Side-chain choices for a minibinder against a Lachnospiraceae sigma factor

The site on this Lachnospiraceae sigma factor posed a problem of mixed chemistry. Its helices presented aliphatic and aromatic side chains close beside acidic ones, so a binder had to cover nonpolar surface without stranding the neighboring charges away from water or a partner.

The target sequence, possibly a single domain of the protein, was: MTKEQLGSLILDSERQLYSTAKTILFSDYDCADAIQETIVKAFSNVGTLKNDNYARTWLIRILINECYSLVRKSSKFIPLENLADRQEPESEKQRITVNCIQP

The starting binder, 82 residues long, was: MTKEEFLKALRSMSSEQIASIFRDFRKIDKKIVRNKKLSLEEKRELVNEAIDEIQEKYGIADPNDVIAIANALYRIAMQYGL

Backbone model:
């Protein structure tokens, strides 16, 4: 698969990358992070794809791996304090959602 | 940035350059674009400086090709409201 073909595939797959990340990840910050790292790894490894018919599946698998990597980091980021908030959901101060780039 | 502009940028670069340029912009995204201590104006200035540095680092003749790569990466952040 050529670099142009991979670039076109990434742009054509944007909605699928977005929807897949949203099914696994909690925050928009992490979704964007996973998709951006997927793009880097896809171009780094484009020469390893043996059958172009599997290019979209290959790209989505890279994304899923990045998403699960972020899930592990997110679990480590939310320690015992989350258990305390479980008993009083209205007083939750440790929301995972972070402000993105301000306009 | 149109799809055609992005694909033209990819044609002007080797696969190794493309991956390295994306990786460099990934670092800029984390250090500058996602940095909540920076104002929007400060972010714009630092990103433009980074574009100039990356153009020189990889010897890219047309700065619009570097900008197209940057825009492709940051387009994802804008979809999420980042």
């Amino acid at each position: 698969m050529t670099k142009e073909q991979l670039g076109s595939l990434i742009l054509d797959s944007e909605r699928q990358l977005y929807s897949t990340a949203k099914t696994i990840l909690f925050s928009d910050y992490d979704c964007a992070d996973a998709i951006q790292e997927t793009i880097v790894k896809a171009f780094s490894n484009v020469g390893t794809l043996k059958n172009d018919n599997y290019a979209r599946t290959w790209l989505i698998r890279i994304l899923i791996n990045e998403c699960y990597s972020l899930v592990r980091k997110s679990s480590k980021f939310i320690p015992l304090e989350n258990l305390a908030d479980r008993q009083e959901p209205e007083s939750e101060k440790q929301r995972i959602t972070v402000n993105c780039i301000q306009p | 940035m149109t799809k055609e502009e992005f694909l033209k940028a990819l044609r002007s670069m080797s696969s190794e350059q493309i991956a390295s340029i994306f990786r460099d912009f990934r670092k800029i995204d984390k250090k500058i674009v996602r940095n909540k201590k920076l104002s929007l104006e400060e972010k714009r200035e630092l990103v433009n400086e980074a574009i100039d540095e990356i153009q020189e680092k990889y010897g890219i003749a047309d700065p619009n090709d570097v900008i197209a790569i940057a825009n492709a990466l940051y387009r994802i952040a804008m979809q999420y409201g980042l």

The effect of each substitution was inferred from a modelled interface, so structures and outcomes alike were computed, not measured.

In the starting model, the binder's first helix lay against the target's N-terminal helix. Its second helix ran along the target from Tyr29 to Ser44, and its fourth reached the surface around the target's Tyr18 and Ala32. This design was the first lead, and every substitution was made in the binder, on whichever design was the current lead.

The first design changed methionine 13 to tryptophan and tyrosine 80 to glutamine, and was predicted to bind far more weakly. The model could no longer place the binder reliably. Met13, in a loop, had made a backbone hydrogen bond with the target's Lys3, while Tyr80, on the fourth helix, had lain against the target's Tyr18, Lys22, Asp28, Cys31, Ala32 and Ile35. Glutamine offers little to replace that broad ring, although the bulky tryptophan may also have contributed.

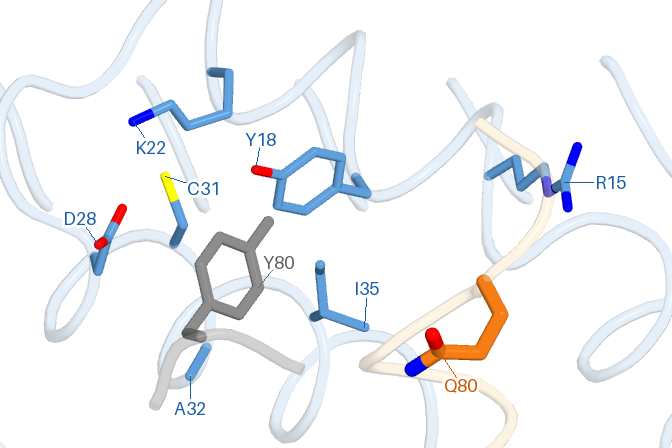
Tyrosine 80 to glutamine, overlaid on the earlier pose near target Tyr18, Lys22 and Ile35, with the old side chain gray, the new one orange and target residues blue. Each close-up shows one of several predicted models, with close polar atoms joined by dashes; the text follows the consensus of the predictions, so the two can differ.

Changing leucine 10 to methionine, in the first helix, lowered predicted affinity. Leu10 had rested on the target's Phe43. Methionine kept that contact and also reached the target's Lys3, Glu4 and Gly7, but the binder shifted, and its Arg11 and Leu73 lost backbone hydrogen bonds to the target while other contacts formed. The compact, branched leucine may have seated the helix better.

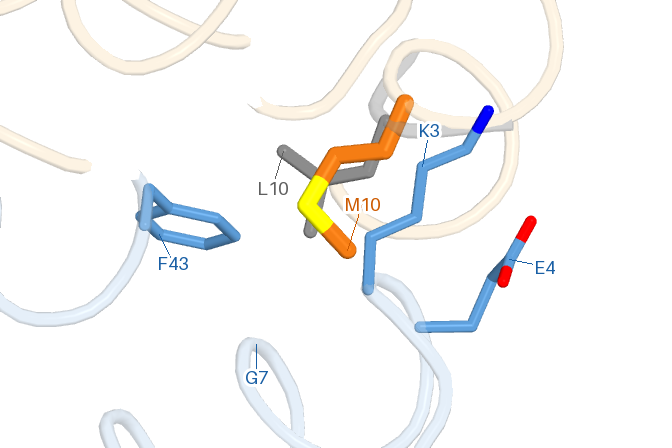
Leucine 10 to methionine, with the old binder overlaid on the new pose, beside target Lys3, Glu4, Gly7 and Phe43.

With aspartate 29 changed to alanine, the binder was predicted to bind more weakly. Asp29, on the second helix, had only grazed the target's Gln36, and alanine made no lasting contact. The pose moved, and the binder's Arg26 no longer lay against the target's Glu37. The aspartate may have helped position nearby side chains, since its direct contact explained little.

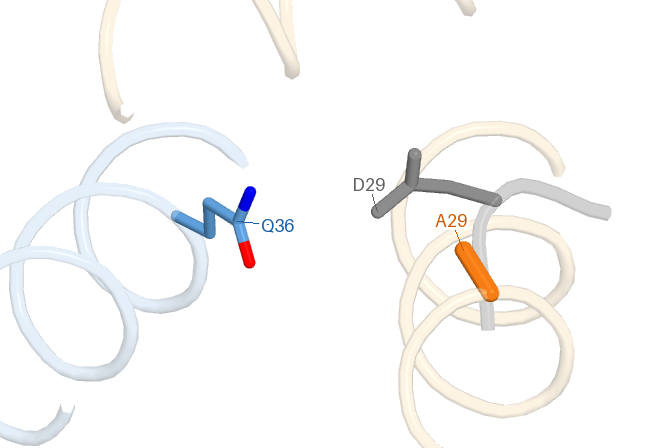
Aspartate 29 to alanine, beside target Gln36.

Leucine 10 to lysine gave a far lower predicted affinity. No dependable binding arrangement emerged. Lysine probably brought a charge to the spot where leucine had covered the target's Phe43, close to the target's own positive Lys3. Together with the methionine result, this suggested a need for both nonpolar character and a suitable shape.

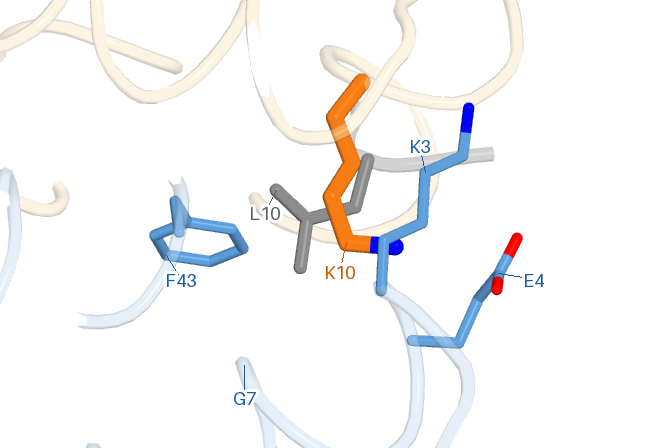
Leucine 10 to lysine, near target Lys3, Glu4, Gly7 and Phe43.

A design combining arginine 11 to lysine with methionine 13 to phenylalanine was predicted to bind more weakly. Lys11, in the first helix, still touched the target's Glu4 but lacked the arginine's backbone hydrogen bond with the target's Lys3. Phe13 preserved the loop's own bond to that lysine and added nothing. The pose shifted, and the cost could not be assigned to either substitution.

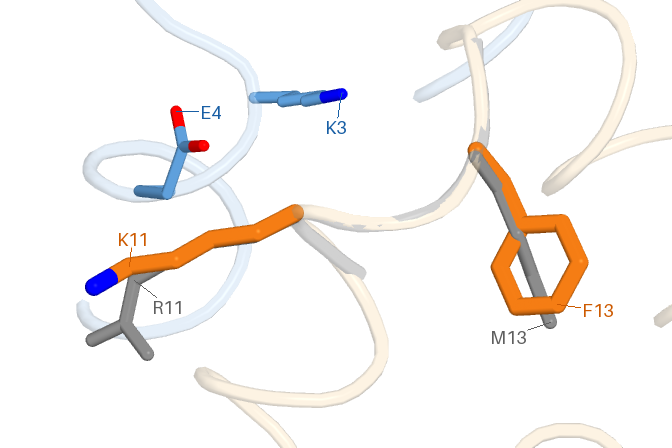
Arginine 11 to lysine and methionine 13 to phenylalanine, with the old binder overlaid on the new pose, beside target Lys3 and Glu4.

Predicted affinity fell steeply when phenylalanine 22 was changed to aspartate and arginine 34 to glutamate. The binder had no well-defined placement. On its second helix, Phe22 had covered the target's Ile39 and Phe43, and Arg34 had lain against the target's Tyr29 and hydrogen-bonded to Gln36. Either a carboxylate on nonpolar surface or a charge reversal near an acidic stretch could have been damaging.

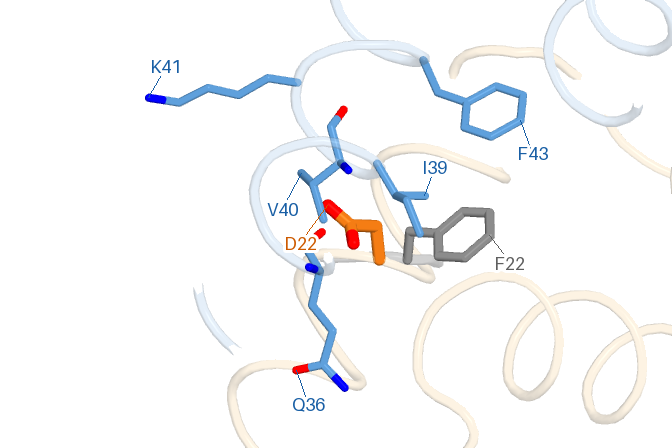
Phenylalanine 22 to aspartate, overlaid on the earlier pose near target Ile39, Val40 and Phe43.

Changing glutamine 79 to methionine produced a design predicted to bind more tightly. Gln79, on the fourth helix, had scarcely reached the target's Glu14, whereas methionine settled against Glu14, Arg15 and Tyr18. Its flexible, nonpolar side chain probably suited the tyrosine ring and the hydrocarbon portions of the two charged residues. This design became the current lead, and Met79 was carried forward.

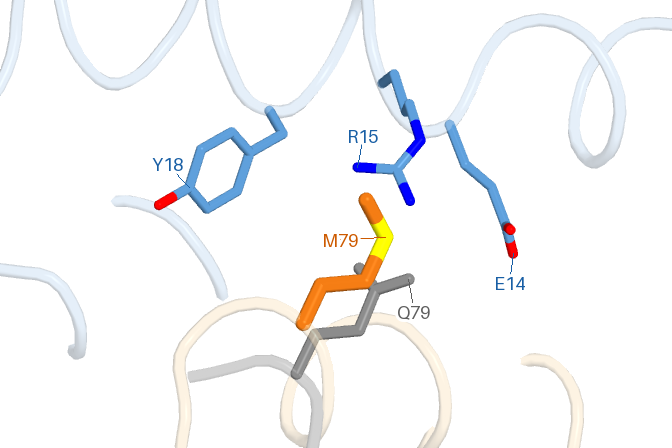
Glutamine 79 to methionine, with the old binder overlaid on the new pose, beside target Glu14, Arg15 and Tyr18.

Arginine 75 to phenylalanine, one turn earlier on the same helix, was predicted to bind much more weakly than the new lead. Arg75 had formed a salt bridge with the target's Glu14, which the phenyl ring hardly contacted. The likely cost was a carboxylate left without its partner, with no useful packing in exchange.

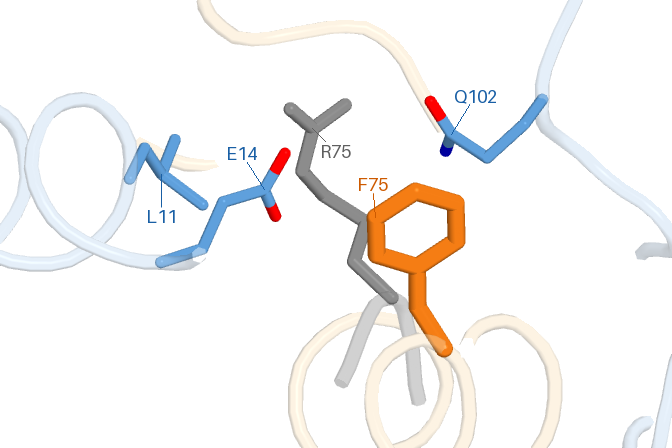
Arginine 75 to phenylalanine, near target Leu11, Glu14 and Gln102.

Predicted affinity was lower after arginine 23 was changed to isoleucine. In the current lead, this second-helix arginine both leaned on the target's Val40 and paired with its Glu37. Isoleucine kept only the valine contact, and the salt bridge from the binder's Arg11 to the target's Glu4 also disappeared. Despite new contacts at the fourth helix, the result suggested that position 23 benefited from a charged tip on a hydrocarbon stem.

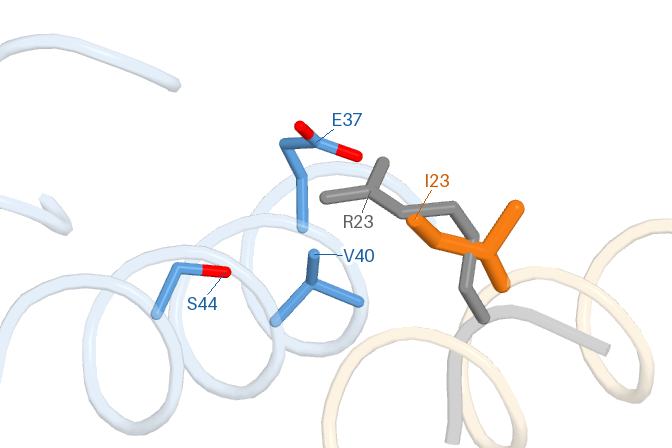
Arginine 23 to isoleucine, near target Glu37, Val40 and Ser44.

The next design paired lysine 3 to tyrosine with tyrosine 80 to glutamine, and its predicted affinity was far lower. The binder's Lys3, in the first helix, had hydrogen-bonded to the target's Ser8 and formed a salt bridge with Asp12; tyrosine retained only a contact with the target's Leu11. Gln80 gave up the ring's broad packing and its hydrogen bond to the backbone of the target's Tyr18, and the binder moved. Both designs containing Gln80 had fared badly, but neither tested it alone.

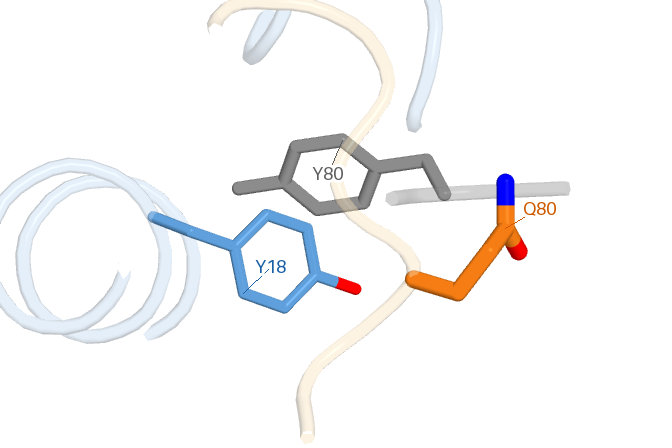
Tyrosine 80 to glutamine, with the old binder overlaid on the new pose, beside target Tyr18.

Arginine 44 to isoleucine, together with glycine 81 to glutamine, weakened predicted binding. Arg44, on the third helix, and Gly81, in the terminal loop, had only brushed the target's C-terminal segment, and neither replacement held a contact. The binder's Leu82 also left the target's Tyr29. Losing glycine's backbone freedom might have disturbed the loop, but the contacts did not settle the cause.

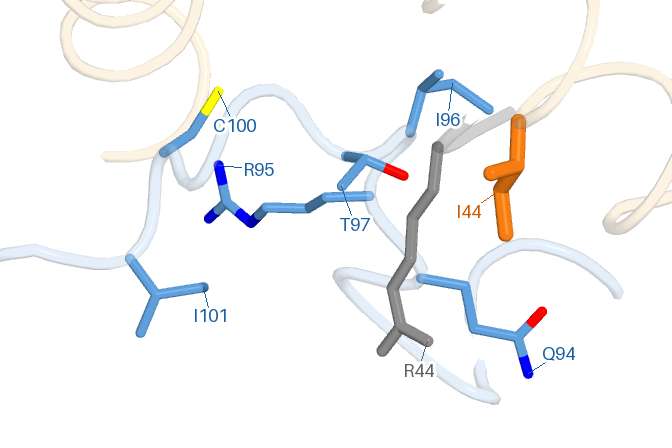
Arginine 44 to isoleucine, near target Gln94, Arg95 and Cys100.

Changing leucine 7 to valine left predicted affinity about the same. In the first helix, the shorter side chain still met the target's Glu4 but no longer reached Gly7 or Ser8. Those contacts apparently contributed little, and the current lead kept its leucine.

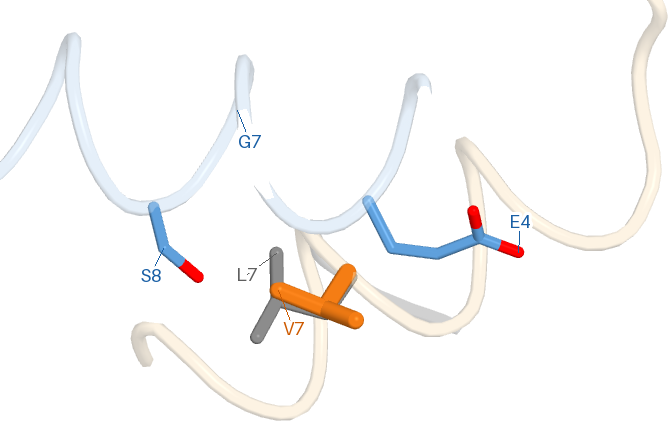
Leucine 7 to valine, beside target Glu4, Gly7 and Ser8.

Asparagine 48 to serine made no appreciable difference to predicted binding. Neither residue at this third-helix position held a contact with the target, consistent with a neutral exchange of small polar groups outside the interface. The substitution was not kept.

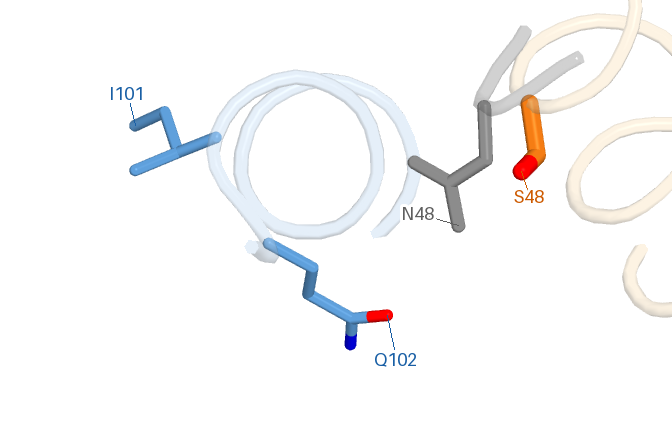
Asparagine 48 to serine, with target Ile101 and Gln102.

A design with isoleucine 18 changed to leucine and methionine 79 to glutamine was predicted to bind more weakly. Leu18, on the second helix, touched the target's Lys3 and Phe43 just as isoleucine had. Gln79 met only the target's Glu14, giving up Arg15 and Tyr18. This agreed with the earlier benefit of methionine alone, although an effect of Leu18 could not be excluded.

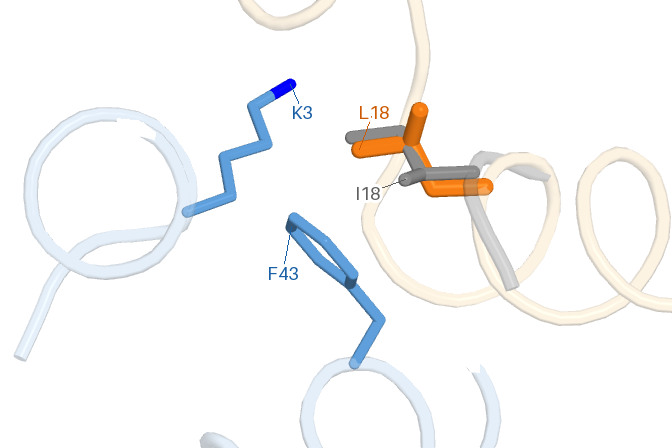
Isoleucine 18 to leucine, beside target Lys3 and Phe43.

Predicted affinity dropped with alanine 70 changed to aspartate and leucine 82 to tyrosine. Position 70, on the fourth helix, had no stable target contact in either form. The terminal Leu82 had rested on the target's Asp28 and Tyr29, and tyrosine held neither contact as the pose shifted. The ring may have fitted that edge poorly, or the new charge may have unsettled the binder's own helix.

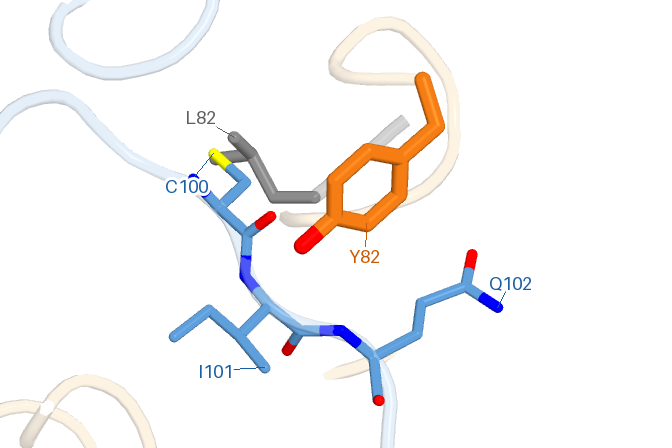
Leucine 82 to tyrosine, with the old binder overlaid on the new pose, and target Cys100, Ile101 and Gln102.

With isoleucine 18 changed to valine and arginine 26 to lysine, both on the second helix, the binder was predicted to bind more tightly. Val18 stayed on the target's Phe43 but released its Lys3, which the binder's Ser15 now touched. Lys26 preserved the salt bridges to the target's Asp33 and Glu37 and added packing against Asp33, while the binder's Lys30 gained contact with the target's Tyr29. Slimmer side chains may have let the helix settle better, though neither was tested separately. This became the current lead, with both substitutions joining Met79.

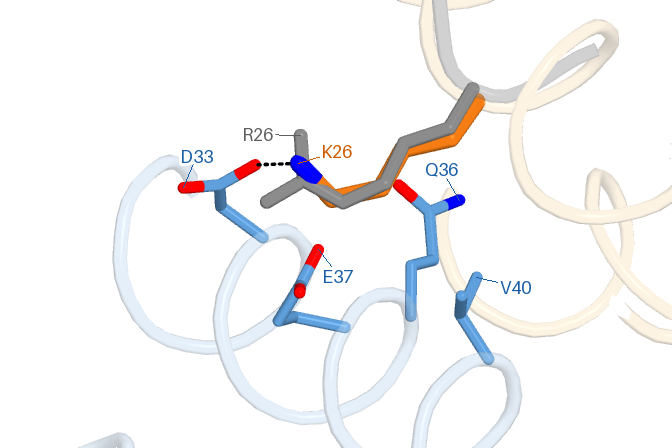
Arginine 26 to lysine, beside target Asp33, Gln36, Glu37 and Val40.

Phenylalanine 22 to methionine, combined with leucine 73 to alanine, sharply reduced predicted affinity. Met22 still reached the target's Ile39 and Phe43, but without a rigid aromatic face. On the fourth helix, Leu73 had supported the target's Gln36 through packing and a backbone hydrogen bond, and alanine almost lost touch with it. The binder shifted, plausibly because the center of the interface was less well filled.

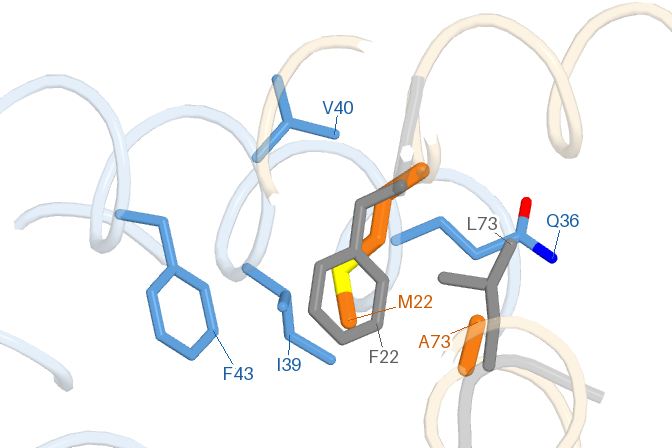
Phenylalanine 22 to methionine and leucine 73 to alanine, near target Gln36, Ile39, Val40 and Phe43.

A design carrying phenylalanine 22 to leucine and isoleucine 76 to leucine was predicted to bind far more weakly. Leu22 kept the target's Ile39 and Phe43 and added Val40. Ile76, on the fourth helix, had fitted against the target's Ala32, Ile35, Gln36 and Ile39; leucine retained only Ile39 and reached Glu14 instead. Both replacements were nonpolar, so shape seemed the likelier problem, at one position or both.

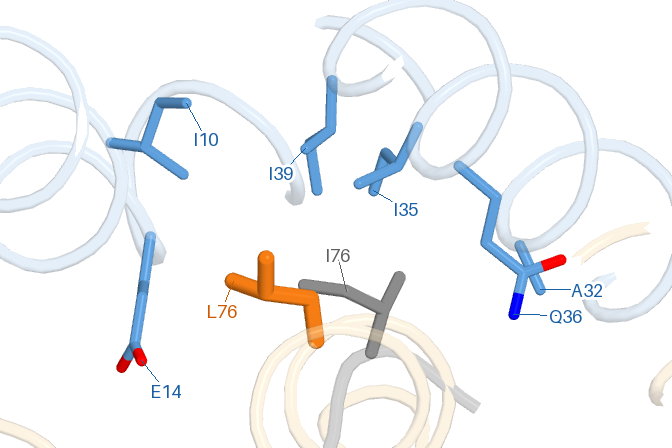
Isoleucine 76 to leucine, among target Glu14, Ala32, Ile35, Gln36 and Ile39.

When arginine 34 was changed to lysine and isoleucine 76 to leucine, predicted affinity was much lower. Arg34 had hydrogen-bonded to the target's Gln36 and Tyr29 backbone, whereas lysine, with no guanidinium to bridge them, only skimmed Tyr29. Leu76 again abandoned the target's Ala32, Ile35 and Gln36, and the pose moved. That repeated loss suggested that isoleucine's branching mattered, although Leu76 never appeared alone.

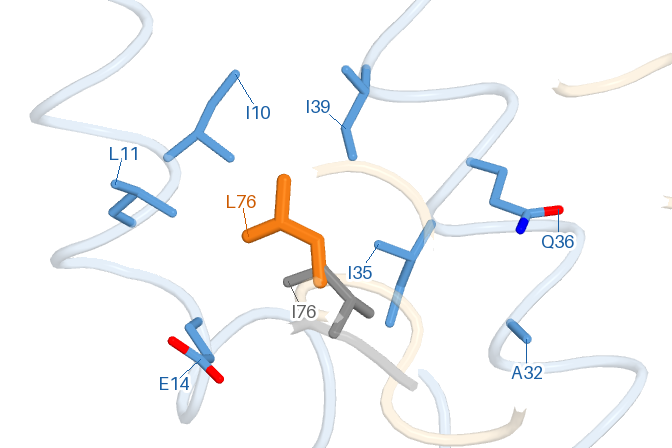
Isoleucine 76 to leucine, near target Leu11, Glu14, Ala32, Ile35 and Ile39.

The best design overall therefore carried isoleucine 18 to valine, arginine 26 to lysine and glutamine 79 to methionine. It was predicted to bind far more tightly than the starting binder, with a confidently modelled interface.

Its sequence was: MTKEEFLKALRSMSSEQVASIFRDFKKIDKKIVRNKKLSLEEKRELVNEAIDEIQEKYGIADPNDVIAIANALYRIAMMYGL

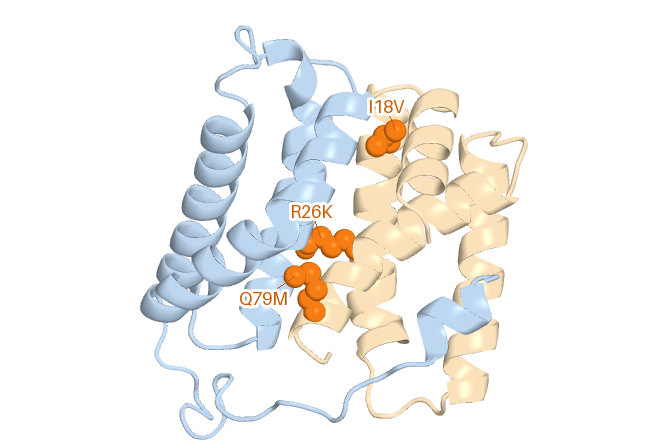
The final complex, with the target pale blue, the binder pale orange and the side chains that differ from the start as orange spheres.

The predictions favored closely fitted nonpolar side chains over the target's Ile35, Ile39 and Phe43. On the binder, that meant a branched leucine at 10, a small valine at 18, an aromatic ring at 22, isoleucine at 76 and tyrosine at 80, with leucine at 73 against the target's Gln36. Methionine at 79 extended this cover to the target's Tyr18. Positions 10 and 79 had the most direct evidence, since the others were changed only in pairs.

Around that core, the models favored positive partners for the target's acids: the binder's Arg75 for Glu14, Arg23 for Glu37, Lys26 for Asp33 and Glu37, and, less certainly, Lys3 for Asp12. They also favored keeping the binder's Asp29 and Arg34 near the target's Gln36, while positions 7 and 48 tolerated the smaller residues tried. The changes to avoid, by these predictions, were placing charge against the target's Phe43, trading a salt bridge for a hydrophobic group, and assuming that similar side chains were interchangeable where the fit was close.